Biochemist: Which surface does this nanobody cover on its target, a bacterial 4Fe-4S Mo/W bis-MGD-type domain-containing protein?

The target sequence is: MKERRLTCIGCPMGCQLTVTMEGNEVLSVEGNTCPRGDIYARKEVTNPTRIVTSTIAITGGDKERISCKTATDVPKEKMFDVMKEINRTVVMAPKKRGDILIENAAGTGVSVIATRDIVIRDIEKRA

The starting nanobody is: QVQLQESGGGLVQAGGSLRLSCAASGNISDLKVMGWYRQAPGKEREFVAAISKYGSTDYADSVKGRFTISRDNAKNTVYLQMNSLKPEDTAVYYCASSYIRYWGQGTQVTVSS

This is the structural model for those sequences.
Amino acid sequence: MKERRLTCIGCPMGCQLTVTMEGNEVLSVEGNTCPRGDIYARKEVTNPTRIVTSTIAITGGDKERISCKTATDVPKEKMFDVMKEINRTVVMAPKKRGDILIENAAGTGVSVIATRDIVIRDIEKRA
Amino acid sequence: QVQLQESGGGLVQAGGSLRLSCAASGNISDLKVMGWYRQAPGKEREFVAAISKYGSTDYADSVKGRFTISRDNAKNTVYLQMNSLKPEDTAVYYCASSYIRYWGQGTQVTVSS
């Protein structure tokens, strides 16, 4: 039996929560002032997820990087692998907001999408 | 500096096939992405296809299912296999890489009806 202490992020109250566990099973949640604190605590200790936001390198565009995010939450334990894939990826312009930049990032089934537009850069041949 | 050499263009009848090649040379320490753009007379340059050094591909909607991009990392060469060609595919095709600063001369593809 062990306790985990969390601060609730589900509402402005910021309740200090104590979660009592045995293995991976939640036995109790204490300290929440509303049902959202209980729900948050149980999810966070068993299946935490996050949105990842970042930038991806882009070539042939009027900017050098394109802002992006995961389309939905990914498992928290996969965030590093998602960021690793983001950091090694280069895409080609143009891109529009919502375009898929990485499909099935880090095997999560979640895509990384563009959050801005990047247009093709007009350049001429170098002699 | 990076040099890109396009080849493989030509005249072909509708429904036919062509294979474009682009070889990169010079100071090419890390070509993370290579690909193709095209420009038809009187039109803006448009994206065609790209491939990462890890094998991930991206295609314009207009060419999906007809064009296949591939690359040989040992030769720093990208290929565009163009099947089921249409008159609308007529354009100058330009190779591009991670280090593109200028467009090259390209290779002309002409598809007759």

Structural biologist: It covers a patch made mostly of loops. The target's Val90 and Met92 form a hydrophobic centre, flanked by Arg88, Lys95, Thr59 and the stretch from Ile120 to Arg126. Numbering runs sequentially along each chain, without an antibody scheme. All the structures and outcomes here are computed predictions, untested by experiment.

Biochemist: What does Ala96→Phe do in the binder's CDR3?

Structural biologist: It ranks worse than the starting design. Ala96 rests against the target's Met92, and with phenylalanine the binder cannot be placed reliably. A space that suits a methyl group may be too tight for a ring.

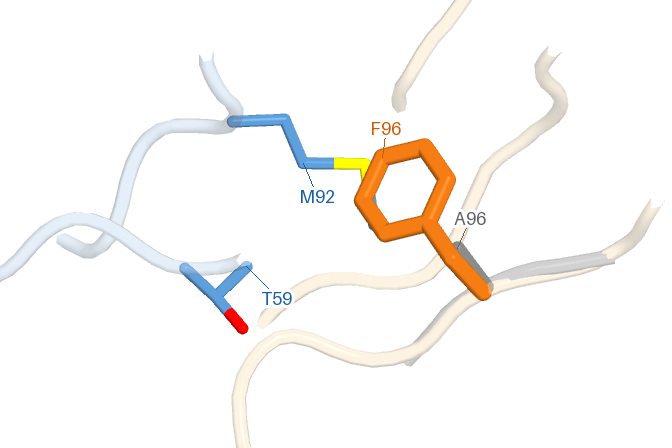
Ala96→Phe overlaid on the earlier pose near Thr59 and Met92, with the old side chain gray, the new one orange and target residues blue. Dashes in these pictures mark polar contacts in a single prediction; some don't hold up in repeat predictions, and the text doesn't count them.

Biochemist: And Met34→Phe, in CDR1?

Structural biologist: That substitution is expected to hurt. Met34 only grazes the target's Met92, and the variant has no dependable pose. This position usually points into the nanobody's core, so a rigid ring might disturb the loop's support.

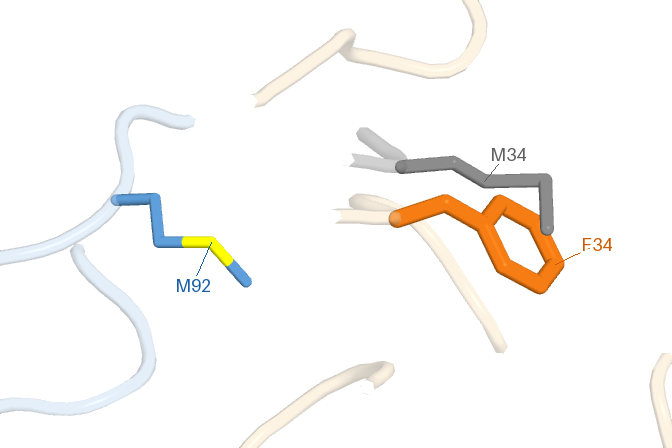
Met34→Phe beside the target's Met92.

Biochemist: What about Lys32→Phe in the same loop?

Structural biologist: It ranks worse. Lys32 lies against the target's Val90, which phenylalanine could do in principle, but no convincing arrangement emerges to show what goes amiss.

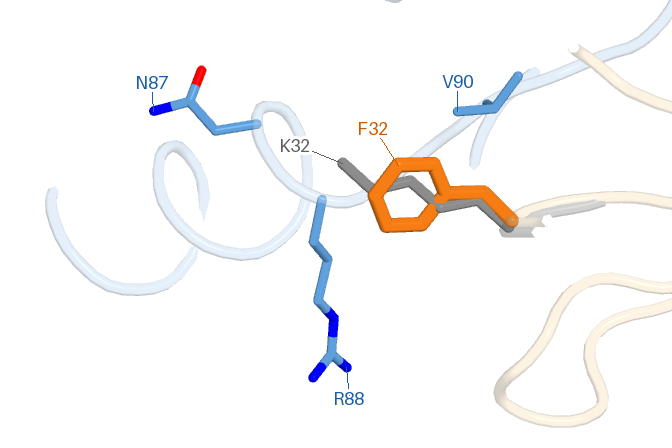
Lys32→Phe overlaid on the earlier pose, with the target's Asn87, Arg88 and Val90.

Biochemist: How does Asp58→Tyr fare in CDR2?

Structural biologist: It ranks worse, so the starting design stays. Asp58 forms a salt bridge with the target's Lys95. Tyrosine removes the negative charge, a plausible cost, though the variant's placement is too uncertain to interpret.

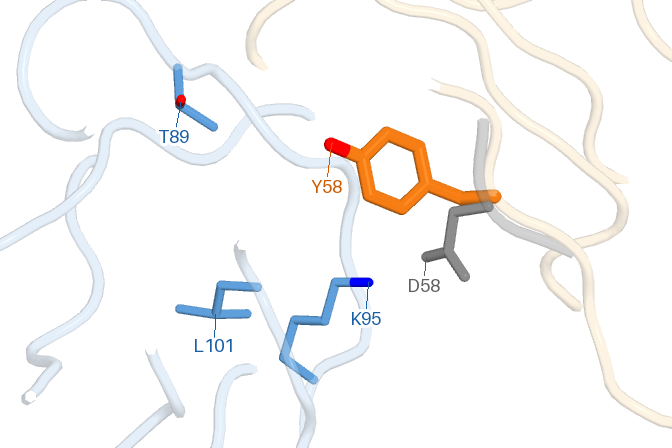
Asp58→Tyr overlaid on the earlier pose, with the target's Thr89, Lys95 and Leu101.

Biochemist: What happens with Ser98→Asp and Tyr102→Asp together in CDR3?

Structural biologist: The pair ranks far better, and both are carried forward. Ser98 makes a backbone hydrogen bond to the target's Thr59, whereas Asp98 here sits against Val90. Tyr102 leans on the target's Arg126, while Asp102 merely brushes Ile123 and Lys125. Added negative charge may suit this lysine- and arginine-bearing stretch, but the contacts don't explain so large a gain, and neither substitution can take sole credit.

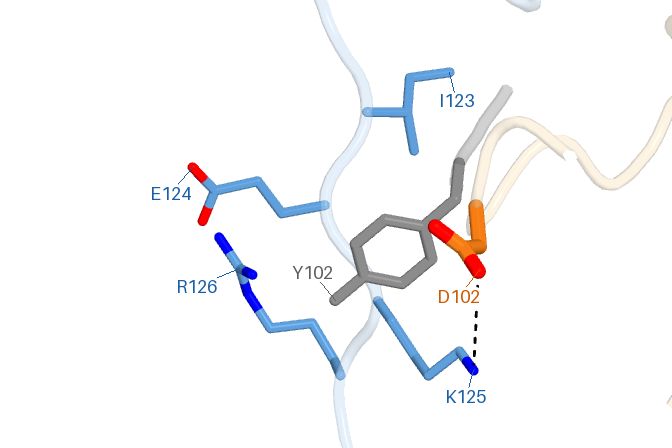
Tyr102→Asp with the target's Ile123, Glu124, Lys125 and Arg126.

Biochemist: On that background, what does Ser52→Gln do in CDR2?

Structural biologist: It is expected to help greatly, and this becomes the best design so far. Serine has no steady contact with the target. Glutamine meets the target's Thr89 and hydrogen-bonds to the backbone of Val90, suggesting that its extra length brings an amide within reach. The gain comes despite framework Phe47 losing contact with the target's Pro94.

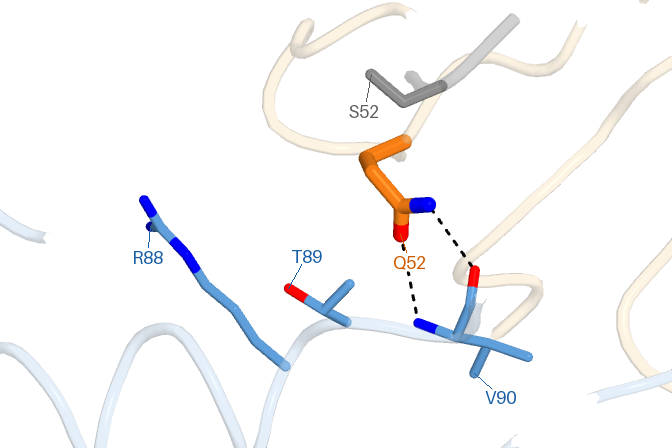
Ser52→Gln with the target's Arg88, Thr89 and Val90.

Biochemist: What about Ile100→Val with Asp102→Glu in CDR3?

Structural biologist: The ranking is about the same, so neither is kept. In the best design so far, Ile100 covers the target's Thr59 and Gly60. Valine instead touches Ile123 and makes backbone hydrogen bonds to Thr59 and Arg121. Glu102 reaches the target's Glu124 and Arg126, where aspartate just skims Ile123. Additional contacts need not mean a better design.

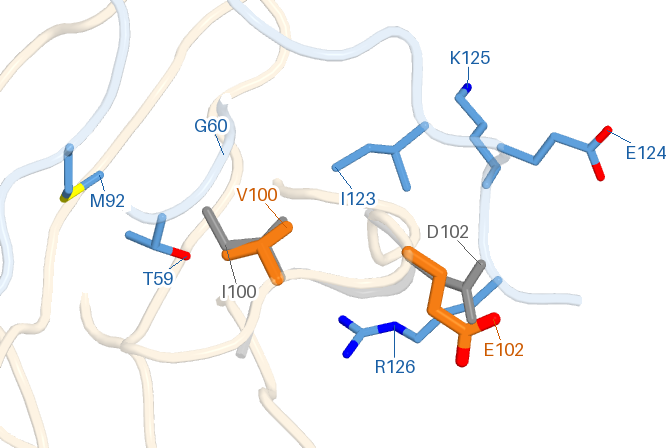
Ile100→Val and Asp102→Glu with target residues including Thr59, Gly60, Ile123, Glu124 and Arg126.

Biochemist: And Lys32→Leu with Asp102→Tyr?

Structural biologist: This variant ranks roughly level and is set aside. Leucine keeps lysine's contacts with the target's Arg88 and Val90, and Tyr102 regains Arg126 in place of a faint touch on Ile123. Unless opposing effects cancel, neither the lysine's charge nor the aspartate's seems essential.

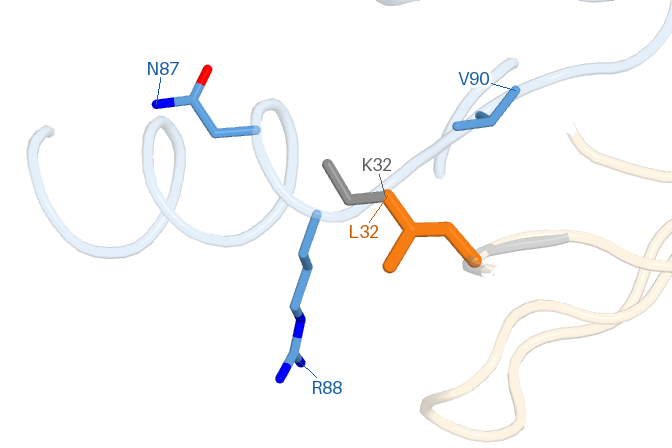
Lys32→Leu with the target's Asn87, Arg88 and Val90.

Biochemist: What does Lys32→Tyr do alone?

Structural biologist: It is expected to hurt badly. Tyrosine still meets the target's Arg88 and Val90, but CDR3 contacts change: Ile100 leaves the target's Thr59, and Arg101 gains a backbone hydrogen bond to the target's Arg121. Perhaps a ring shifts the binder in a way that lysine and leucine avoid.

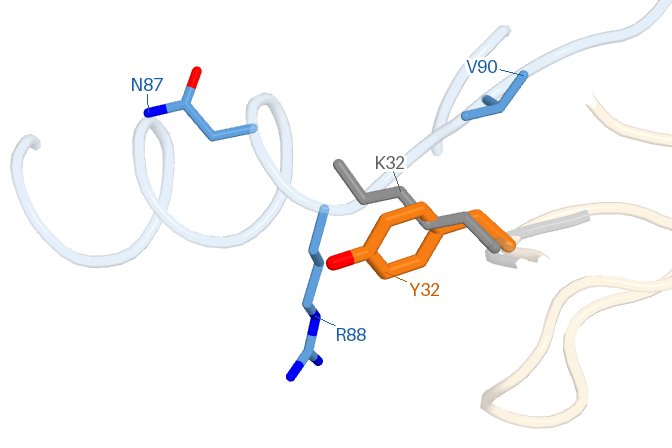
Lys32→Tyr with the target's Asn87, Arg88 and Val90.

Biochemist: How about Val33→Ile, next door in CDR1?

Structural biologist: It ranks worse. Val33 sits on the target's Val90 and Met92, and isoleucine adds Val91. Elsewhere, framework Arg45 gains the target's Ile120 and Ile123, and Arg101 bonds to its Arg121, but binder Tyr54 loses Arg88. The extra carbon may nudge an already snug interface out of position.

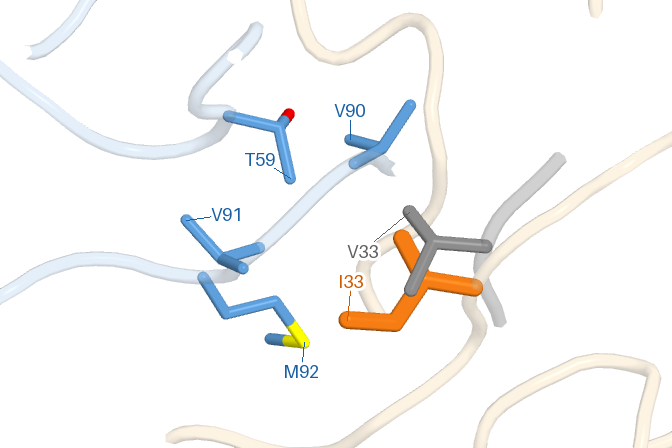
Val33→Ile with the target's Thr59, Val90, Val91 and Met92.

Biochemist: What comes of Asp58→Gly in CDR2 with Ser97→His in CDR3?

Structural biologist: Together they rank far worse. Glycine gives up the salt bridge to the target's Lys95. Histidine retains serine's backbone hydrogen bond to the target's Thr59, although Ile100 loses its packing there. Lost charge and added bulk could both contribute.

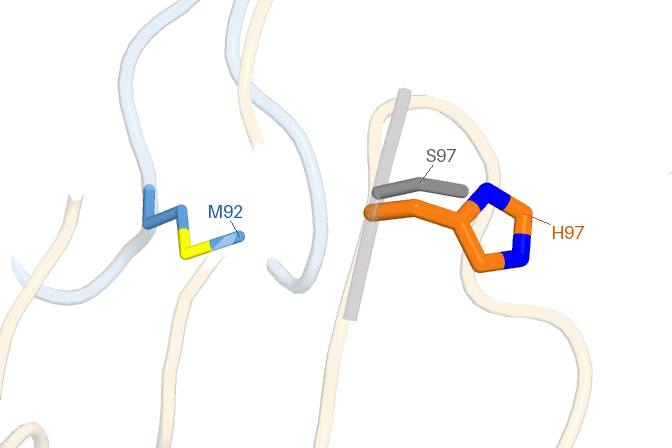
Ser97→His beside the target's Met92.

Biochemist: And Tyr54→Leu with Asp58→Ile, both in CDR2?

Structural biologist: That combination is expected to hurt. Tyr54 lies against the target's Arg88 and Thr89 and hydrogen-bonds to the latter, while Asp58 pairs with Lys95. Neither replacement holds a steady contact, suggesting that this polar edge needs more than hydrophobic bulk. New contacts elsewhere, including binder Arg45 on the target's Ile120, apparently don't compensate.

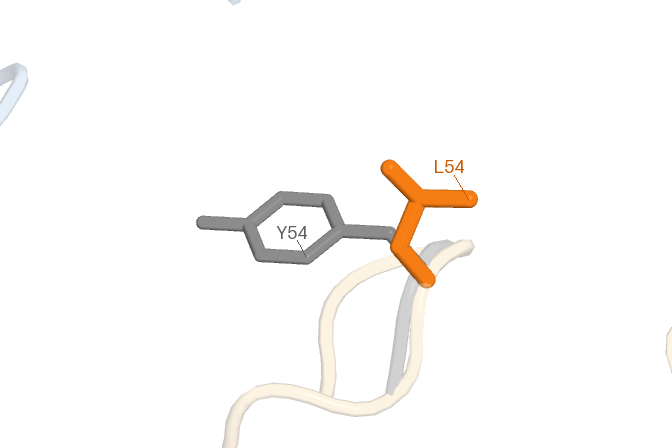
Tyr54→Leu with the old binder overlaid on the new pose and no target residue close enough to draw.

Biochemist: What does Gln52→Thr do?

Structural biologist: It ranks far worse. The contact with the target's Thr89 and the hydrogen bond to its Val90 backbone both disappear, and binder Ile100 slips off Thr59. Threonine is polar but, like serine, seems too short to span the gap.

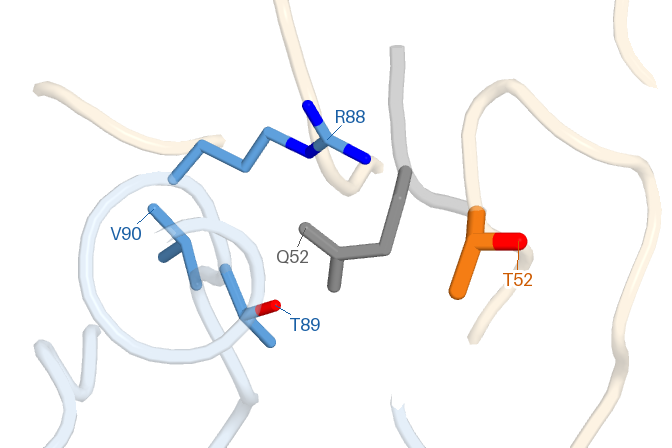
Gln52→Thr with the target's Arg88, Thr89 and Val90.

Biochemist: Suppose Gln52→Thr comes with Val33→Leu?

Structural biologist: The pair is expected to hurt considerably. Val33 and Gln52 both engage the target's Val90, and with both replaced there is no trustworthy pose. Threonine alone is already very costly, so leucine's share is unclear.

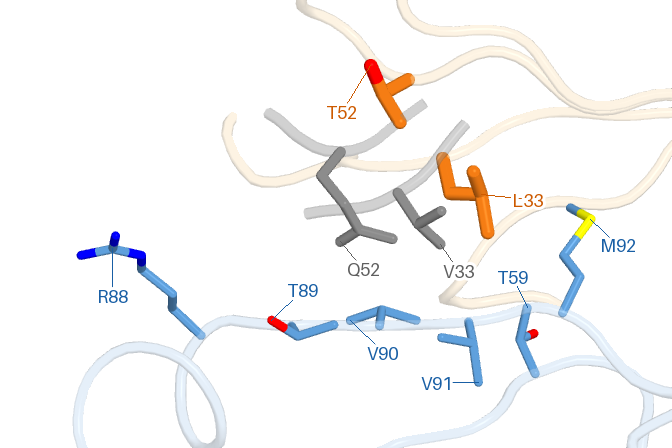
Val33→Leu and Gln52→Thr with the target's Thr59 and Arg88 through Met92.

Biochemist: What about Val33→Trp with Tyr54→Glu?

Structural biologist: They rank far worse, and the binder's position becomes uncertain. Tryptophan may crowd valine's place on the target's Val90 and Met92, while glutamate removes the ring lying against Arg88 and Thr89. The two effects can't be separated.

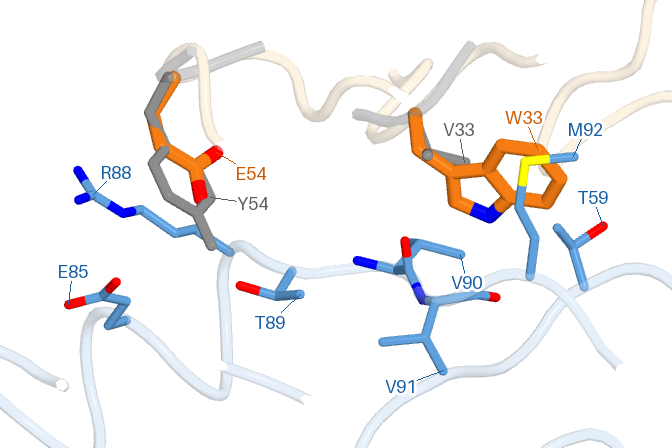
Val33→Trp and Tyr54→Glu overlaid on the earlier pose, with target residues including Glu85, Arg88, Val90 and Met92.

Biochemist: How do Gln52→Leu and Asp98→Trp fare?

Structural biologist: This variant also ranks far worse, with no reliable model of the complex. Leucine has no amide to bond to the target's Val90 backbone. Tryptophan adds considerable bulk where Asp98, in the best design so far, makes a backbone hydrogen bond to the target's Thr59. Either could be responsible.

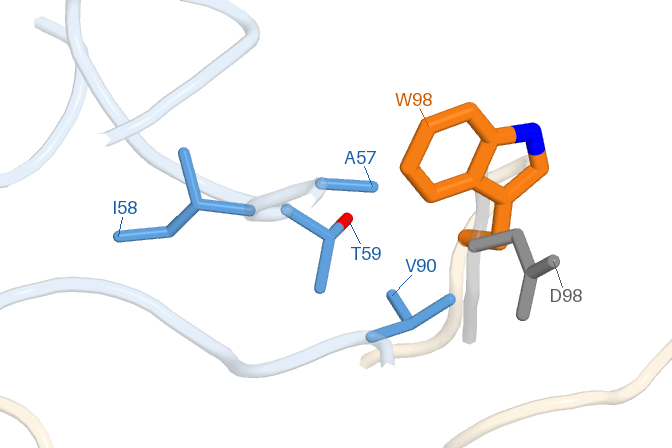
Asp98→Trp with the target's Ala57, Ile58, Thr59 and Val90.

Biochemist: And Asp98→Tyr with Ile100→Leu?

Structural biologist: These are expected to hurt. Tyr98 rests on the target's Val90 instead of bonding to Thr59, and Leu100 trades the target's Thr59 and Gly60 for Ile123. Binder Lys32 also loses Arg88. CDR3 may fit less well along the Thr59 loop, though neither substitution is isolated.

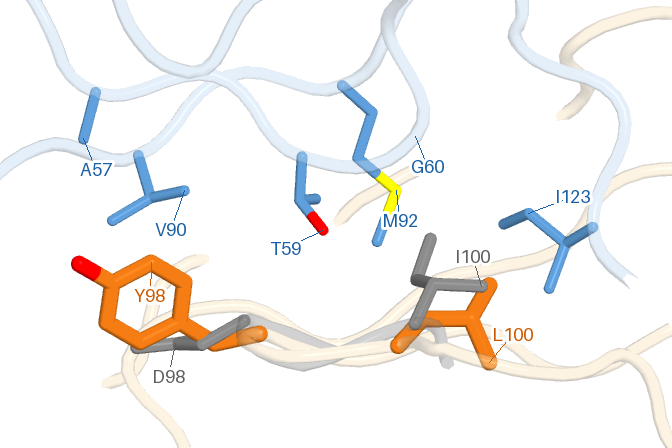
Ile100→Leu and Asp98→Tyr with target residues including Thr59, Gly60, Val90 and Ile123.

Biochemist: What does Lys32→Phe do now that Gln52, Asp98 and Asp102 are present?

Structural biologist: It ranks far worse than the best design so far. Phenylalanine keeps the target's Val90 but loses Arg88, and binder Ile100 comes away from Thr59. Given the tyrosine and leucine variants, aromatic shape looks a likelier problem than lost charge.

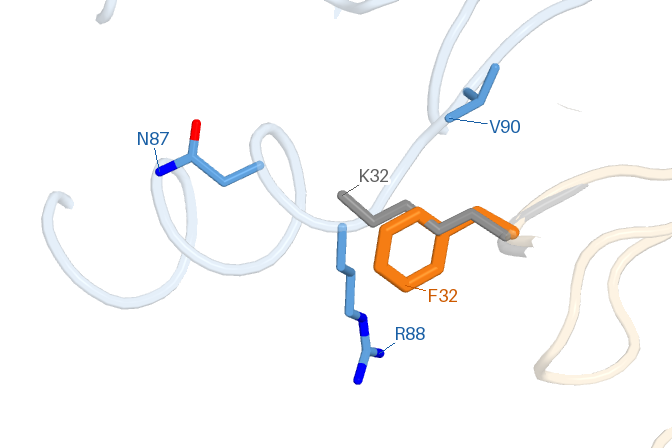
Lys32→Phe with the target's Asn87, Arg88 and Val90.

Biochemist: And Asp58→Gly by itself?

Structural biologist: It is expected to hurt. The salt bridge to the target's Lys95 goes, as do binder Tyr54's contact with Arg88 and Ile100's with Thr59, despite gains such as Asp98 touching the target's Val90. The drop is smaller than when Ser97→His accompanies it, suggesting that histidine adds its own cost.

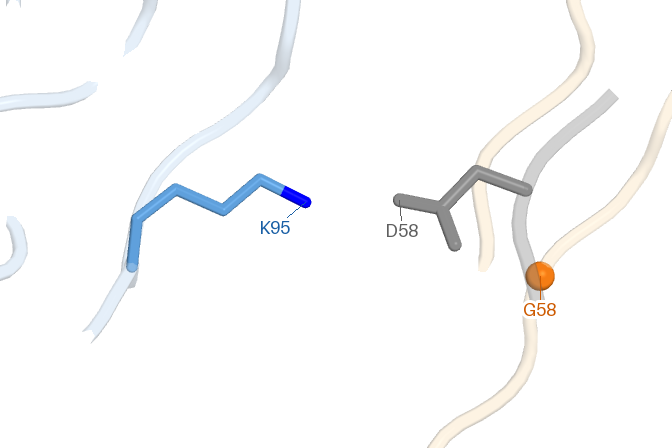
Asp58→Gly beside the target's Lys95.

Biochemist: Which design comes out best overall?

Structural biologist: The one carrying Ser52→Gln, Ser98→Asp and Tyr102→Asp. It ranks far better than the start, and its interface is predicted with moderate confidence.

Its sequence is: QVQLQESGGGLVQAGGSLRLSCAASGNISDLKVMGWYRQAPGKEREFVAAIQKYGSTDYADSVKGRFTISRDNAKNTVYLQMNSLKPEDTAVYYCASDYIRDWGQGTQVTVSS

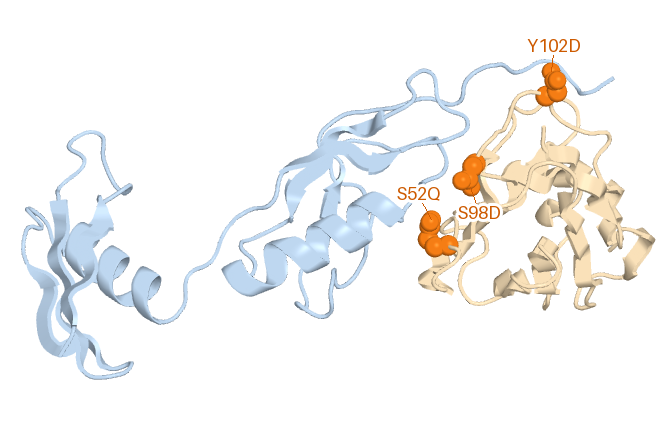
The whole final complex, with the target pale blue, the binder pale orange and side chains that differ from the start as orange spheres.

Biochemist: So what does this target want from a binder?

Structural biologist: The predictions favor a close hydrophobic fit over the target's Met92, supplied by the binder's Val33, Tyr37, Phe47 and Ala50, with Tyr37 also bonding to the target's Ala93 backbone. Beside that centre, they favor specific polar partners in CDR2: a glutamine at 52 long enough to reach the target's Val90 backbone, an aspartate at 58 for its Lys95, and probably a tyrosine at 54 for its Arg88 and Thr89.

In CDR3, they favor Ser97, Asp98 and Ile100 along the target's Thr59 loop, though that evidence comes from paired substitutions, and position 102 looks tolerant. Binder position 32 appears to suit a nonaromatic chain such as lysine or leucine. The changes to avoid, by these predictions, are aromatic rings at 32, 34 and 96, anything larger than valine at 33, short side chains at 52, loss of the acid at 58, and probably bulky residues at 97 and 98.